A nanobody against an isochorismatase family protein from Coprobacillus cateniformis

A cysteine near the end of a β-strand marked the binding site on the target, an isochorismatase family protein from Coprobacillus cateniformis. All structures and outcomes described here were computed, and none was tested experimentally.

Target sequence, possibly one domain of the protein: MLVYHLQTVIEKHYPNSFYETNLHHKLIESEITELVVCGMMTHIYIDTTVRAAKDYGYQITLISDGCATKDLEWNGVTLPATLIQNVYMASLNKKFANVILSSEIV

Starting nanobody: QVQLVESGGGSVQAGGSLRLSCAASGQTSDILLMGWFRQAPGKEREGVAALFTYTGAAYYADSVKGRFTVSLDNAKNTVYLQMNSLKPEDTALYYCAAILGEFVVSAGRFEFDYWGQGTQVTVSA

Backbone model:
Amino acid sequence: MLVYHLQTVIEKHYPNSFYETNLHHKLIESEITELVVCGMMTHIYIDTTVRAAKDYGYQITLISDGCATKDLEWNGVTLPATLIQNVYMASLNKKFANVILSSEIV
Amino acid sequence: QVQLVESGGGSVQAGGSLRLSCAASGQTSDILLMGWFRQAPGKEREGVAALFTYTGAAYYADSVKGRFTVSLDNAKNTVYLQMNSLKPEDTALYYCAAILGEFVVSAGRFEFDYWGQGTQVTVSA
């Protein structure tokens, strides 16, 4: 099985890695259907990219302890990063991605 | 653009220990993952360990779990591989490798972009 990855600074104004990039075209050219995703930040780039990849029909493995986020604030309430991380992993798991730990990478 | 320099290789008897170092220079703040690979004579290069620099999470090949530990010294931009309970089968050329970026989307396994020249580890019976 060939392994590919995209290590790019996607324009910071577009969290979806597929939007206005050549990512989908490159993956199709290589006949890739399965993706592994990790990085920062869980609530922005990871969330949007995983959901978009699922809509394109990819099978996604998301490395949960290979993702990080930060505290958020809403209406004067601080939401801790650990809570944010868990909420996003729970929301993405099964419906959009297979969420695993780095220790489970084969 | 990073440069990776391994050190700490050498010869040791089975059961011994070695600590490999990988000093990174250049755009080190952009490093997302650091990994250790090895290649024994006549074999394909295999992954040994990897570290997600921003979370501290580590991955180990089954053959080294419990014996090898990867760690990072951010102040020195240096990743270490502590190798304990060494076996003759651990004899190989050990490479440090890195992935730069803010996130990775990969087809299956990670493909590292930057590589050191390698350091030899020889374990005698």

Residues are numbered sequentially along each chain, not by an antibody scheme. In the starting model, the nanobody's CDR3 made backbone hydrogen bonds to target Val36, Cys38 and Met40, while CDR2 lay against the target loop from Asp65 to Ala68. Every replacement was made in the nanobody, and each mutant was compared with the template, the best design up to that point.

(1) The first mutant combined Y54L, L100I and F103K. Tyr54 in CDR2 had hydrogen-bonded to the backbone of target Gly39 and Gly66. In CDR3, Leu100 had no steady contact, and Phe103 lay against target Ser17, Gly39, Tyr45 and Ile46. The mutant was far inferior by the score and could not be placed reliably on the target. Losing the tyrosine's bonds or putting a charge into a largely nonpolar site could each have been responsible.

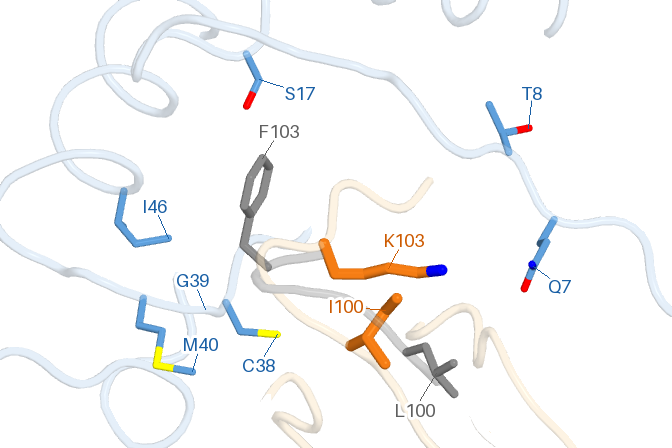
F103K and L100I near target Ser17, Gly39 and Ile46, with old side chains gray, new ones orange and target residues blue. Dashes in these pictures mark polar contacts in a single prediction; a bond that most other predictions lack is treated as absent in the text.

(2) Y59W, V105E and S106T were made together. Tyr59 had touched target Ile105, Val105 had touched target Leu35, and Ser106 had paired its backbone with target Val36. The combination was expected to hurt, and its binding position was uncertain. Glutamate beside a leucine was a plausible cause, although it was not tested alone.

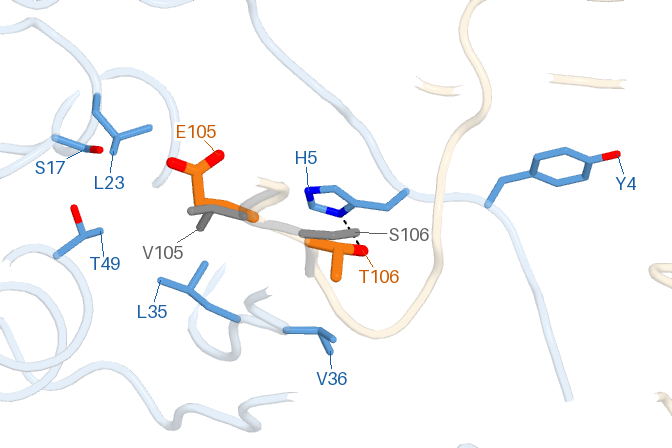
V105E and S106T with target Leu23, Leu35 and Val36.

(3) F110V shortened a CDR3 side chain that rested on target Val36 and Cys38. By the score, the mutant was inferior. Valine only grazed target Val3 and Gln7, suggesting that the ring's reach was needed to cover the strand.

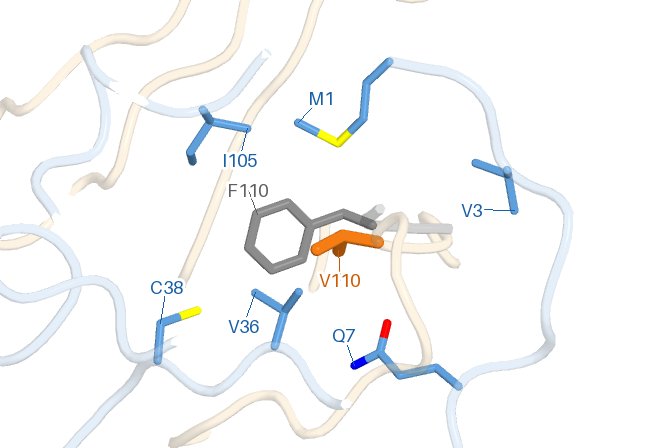
F110V with target Val3, Gln7, Val36 and Cys38.

(4) The next mutant carried L32I, F103I and S106A. Leu32 in CDR1 had brushed target Gly39 and Met40, Phe103 had occupied the site by target Tyr45 and Ile46, and Ser106 had bonded to target Val36. These replacements were expected to help, and the mutant became the template. Ile32 settled against target Gly39, Ile103 met target Val37, Ile46 and Thr49, and Ala106 kept the backbone bond. Isoleucine may have fitted that hydrophobic site better than a flat ring, but this mutant could not apportion the credit.

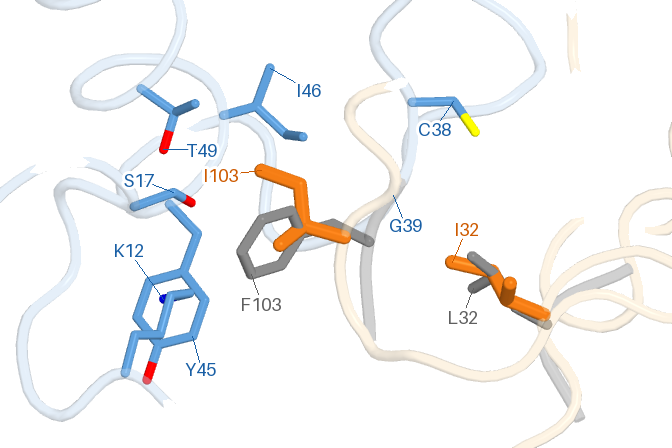
F103I and L32I with target Gly39, Tyr45, Ile46 and Thr49.

(5) E102L, I103V and A107M all altered CDR3. Glu102 had paired its backbone with target Met40, Ile103 had contacted target Val37, Ile46 and Thr49, and Ala107 had sat against target Ile32. The result was far inferior by the score, with no dependable model of the complex. Valine may have underfilled its site or methionine crowded its own, but the effects were inseparable.

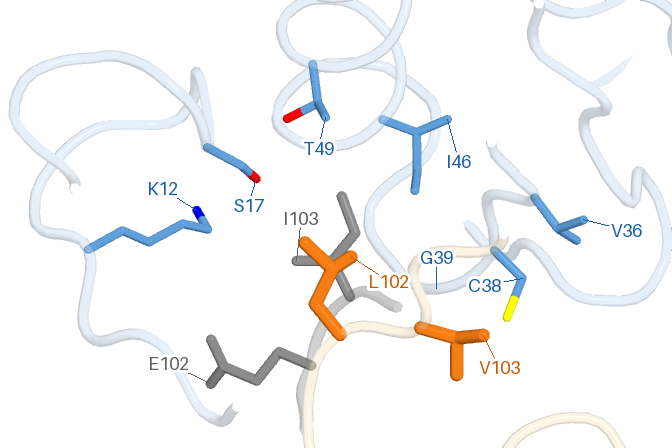
I103V and E102L, laid onto the template's pose, near target Gly39, Ile46 and Thr49.

(6) V104Y enlarged a residue that met target Cys38 through both side chain and backbone. The replacement was expected to hurt. Tyrosine kept those contacts and added target Val36, while nanobody Glu111 lost target Gln7 and Asp113 gained it. The ring may therefore have disturbed the rest of the loop.

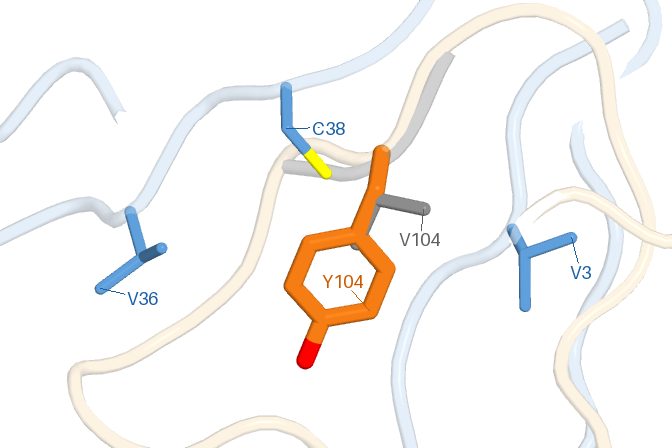
V104Y with target Val3, Val36 and Cys38.

(7) D113M replaced a late CDR3 aspartate that had only skimmed target Gln7. This mutant was superior by the score and was carried forward. Methionine lay on target Tyr4 and Val9, while nanobody Glu102 and Val105 gained contacts with target Met1 and Val3, respectively. A flexible nonpolar side chain probably engaged the target's N-terminal segment better than a short, charged one.

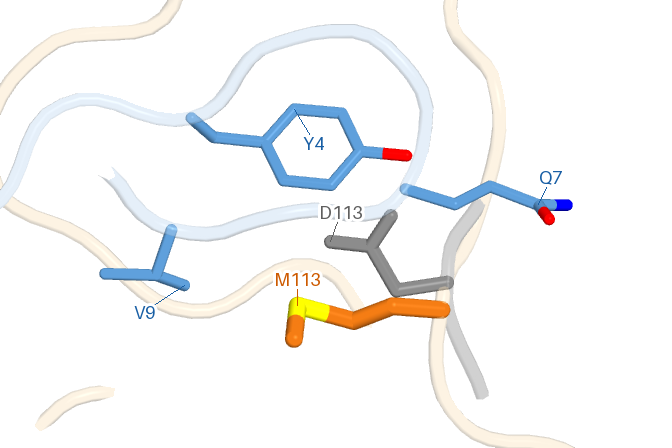
D113M with target Tyr4, Gln7 and Val9.

(8) A106S restored the original serine where alanine paired its backbone with target Val36. The reversion was expected to hurt. That bond persisted, so the contacts offered no explanation, but the comparison isolated a preference for alanine in this template.

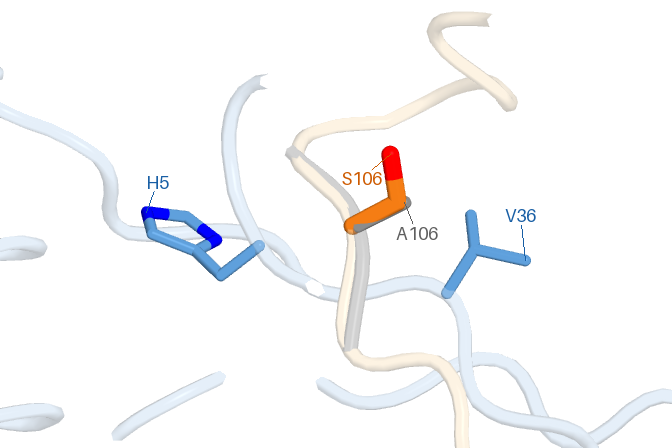
A106S with target His5 and Val36.

(9) A58S added a hydroxyl to a CDR2 residue whose backbone bonded to target Ser102. The score was essentially unchanged, and the template was retained. Serine kept the bond, consistent with a contact that depended little on the side chain.

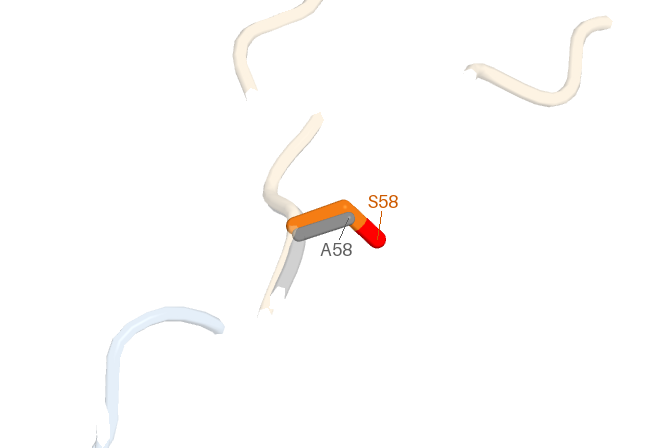
A58S, with no target residue close enough to be drawn.

(10) I103M, V104A and R109N were introduced together. Ile103 had contacted target Val3, Ile46 and Thr49, Val104 had covered target Tyr4 and Cys38, and Arg109 had scarcely reached target Val36. The mutant proved inferior by the score. Met103 still occupied its site, but Ala104 retained only the backbone bond to target Cys38, and nanobody Tyr54 lost its bonds to target Gly39 and Gly66. Repacking in CDR3 may thus have unsettled CDR2.

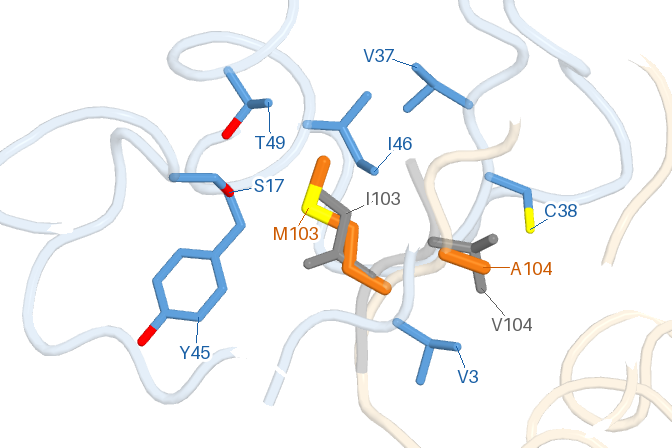
I103M and V104A with target Cys38, Tyr45, Ile46 and Thr49.

(11) L100P changed a CDR3 residue in marginal contact with target Tyr4. It was expected to help, and it entered the template. Proline nestled against target Tyr4 and Val9, and nanobody Glu102 and Met113 gained hydrogen bonds to target Leu2 and Tyr4, respectively. Its ring may have both supplied nonpolar surface and held the loop in a suitable shape.

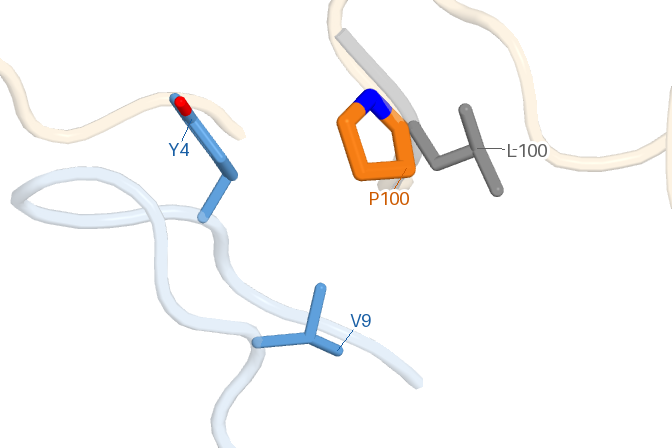
L100P with target Tyr4 and Val9.

(12) T55S removed a methyl group from a CDR2 residue that bonded to the backbone of target Asp65 and touched target Ala68. The score marked this mutant as inferior. Serine kept the bond but lost Ala68, and nanobody Phe52, Tyr59 and Val105 each lost a contact. The methyl probably helped seat the loop.

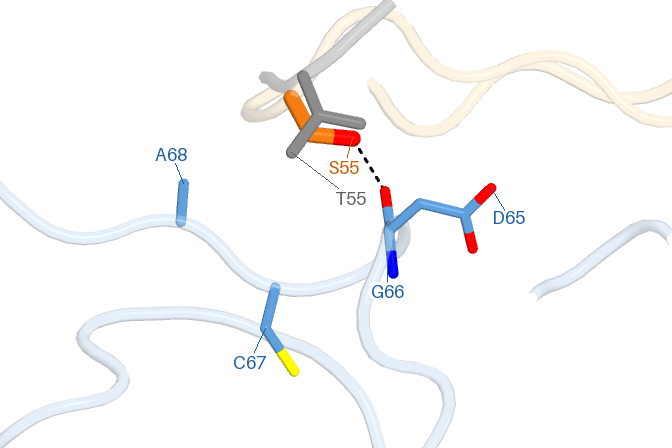
T55S with target Asp65, Gly66 and Ala68.

(13) A57L enlarged a CDR2 residue lying against target Asp65. It was expected to hurt considerably. Leucine still touched Asp65, but nanobody Phe52 lost target Ile63 and Ser102, and Tyr59 lost target Ile105. The added bulk seemed to wedge CDR2 away from the surface.

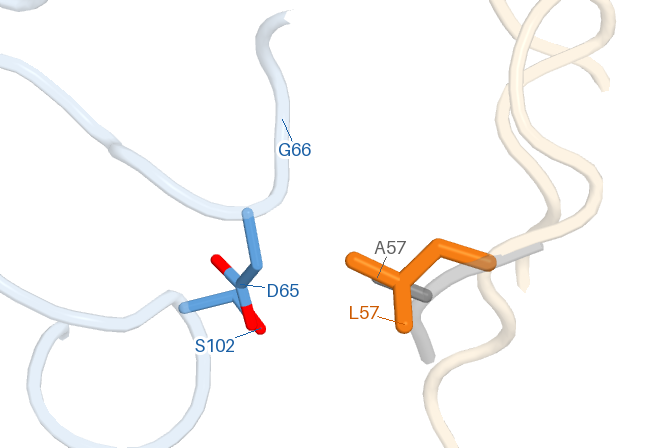
A57L with target Asp65, Gly66 and Ser102.

(14) F52V, E102Q and G108N formed the next mutant. Phe52 in CDR2 had contacted target Cys38, Ile63, Gly66 and Ser102. Glu102 had bonded to target Leu2 and Met40, and Gly108 had lightly touched target Glu34 and Val36. The mutant was far inferior by the score, and no trustworthy pose emerged. Loss of the well-packed ring was a likely contributor, though it was not isolated.

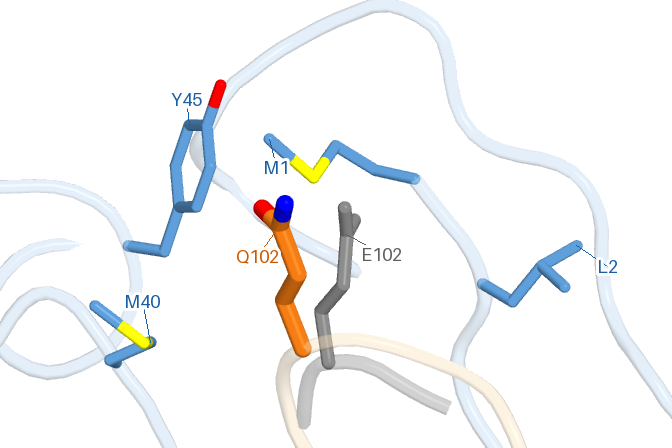
E102Q with target Met1, Leu2, Met40 and Tyr45.

(15) Y54W exchanged the tyrosine that fitted between the target's Gly39–Met40 and Gly66–Ala68 loops and bonded to both glycines. The exchange was expected to hurt. Tryptophan touched only target Met40, presumably because it was too broad for the gap and lacked the phenolic hydroxyl.

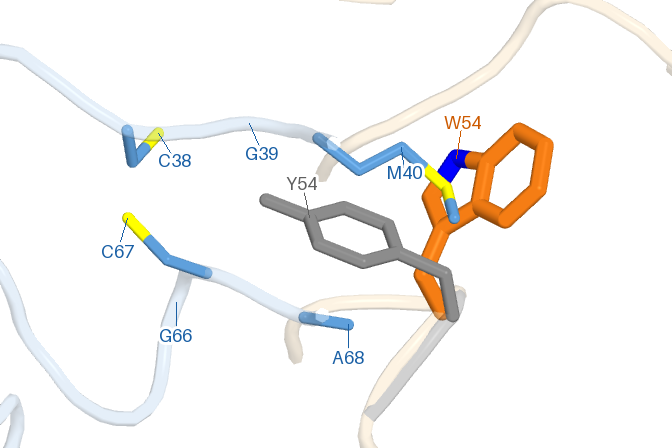
Y54W with target Gly39, Met40, Gly66 and Ala68.

(16) A57R placed a positive charge where alanine had touched target Asp65. This mutant was inferior by the score. Arginine formed a salt bridge with Asp65, but nanobody Thr55 lost its bond to that residue, and Phe52 lost target Ile63 and Ser102. As with leucine, bulk apparently displaced the neighbours, and the charge pair may have compensated only in part.

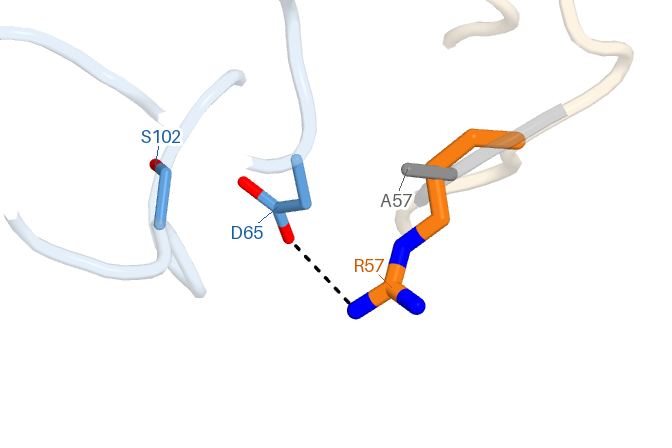
A57R with target Asp65 and Ser102.

(17) F52D put a carboxylate in place of the ring that lay on target Cys38, Ile63, Gly66 and Ser102. It was expected to hurt severely, and the complex could not be modelled with confidence. A short, charged side chain was presumably unable to cover this largely nonpolar patch.

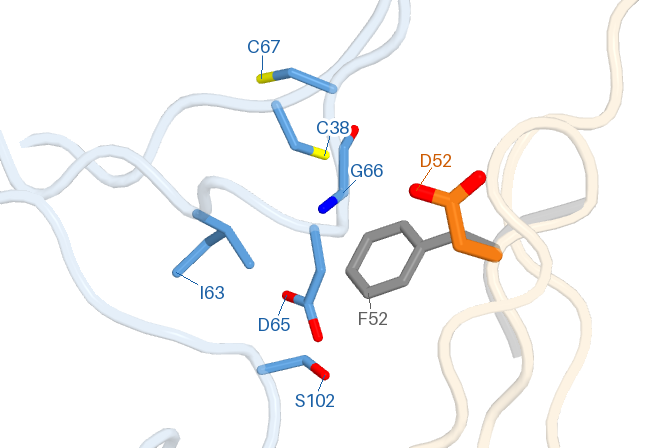
F52D, laid onto the template's pose, with target Cys38, Ile63, Gly66 and Ser102.

The best design was mutant 11, which carried L32I, L100P, F103I, S106A and D113M. It was far superior to the start by the score, and its interface was predicted with confidence.

Final nanobody: QVQLVESGGGSVQAGGSLRLSCAASGQTSDIILMGWFRQAPGKEREGVAALFTYTGAAYYADSVKGRFTVSLDNAKNTVYLQMNSLKPEDTALYYCAAIPGEIVVAAGRFEFMYWGQGTQVTVSA

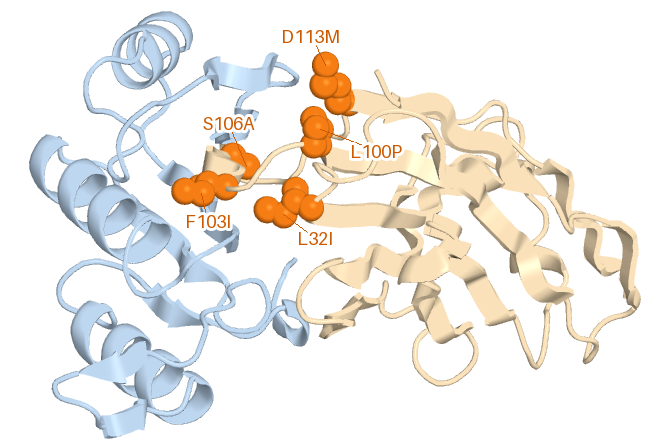
The final complex, with the target pale blue, the nanobody pale orange and the side chains that differ from the start as orange spheres.

The predictions favored a binder whose CDR3 backbone, from position 102 to 106, paired with target Leu2 and Tyr4 as well as Val36, Cys38 and Met40. Along this stretch they favored modest nonpolar side chains: Ile103 toward target Tyr45 and Ile46, Val104 on target Cys38, Val105 toward target Leu23 and Leu35, and alanine at 106. Support for Ile103 and Val105 came only from combined replacements. Nonpolar Pro100 and Met113 suited the surface around target Tyr4, and the ring of Phe110 covered target Val36 and Cys38.

In CDR2, the predictions favored Phe52 on the patch by target Cys38 and Ile63, Tyr54 between the two glycines, Thr55 against target Asp65 and Ala68, and a small residue at 57. They disfavored a negative charge at 52, shorter side chains at 55 and 110, and extra bulk at 54, 57 and 104, even where that bulk added a contact or a salt bridge.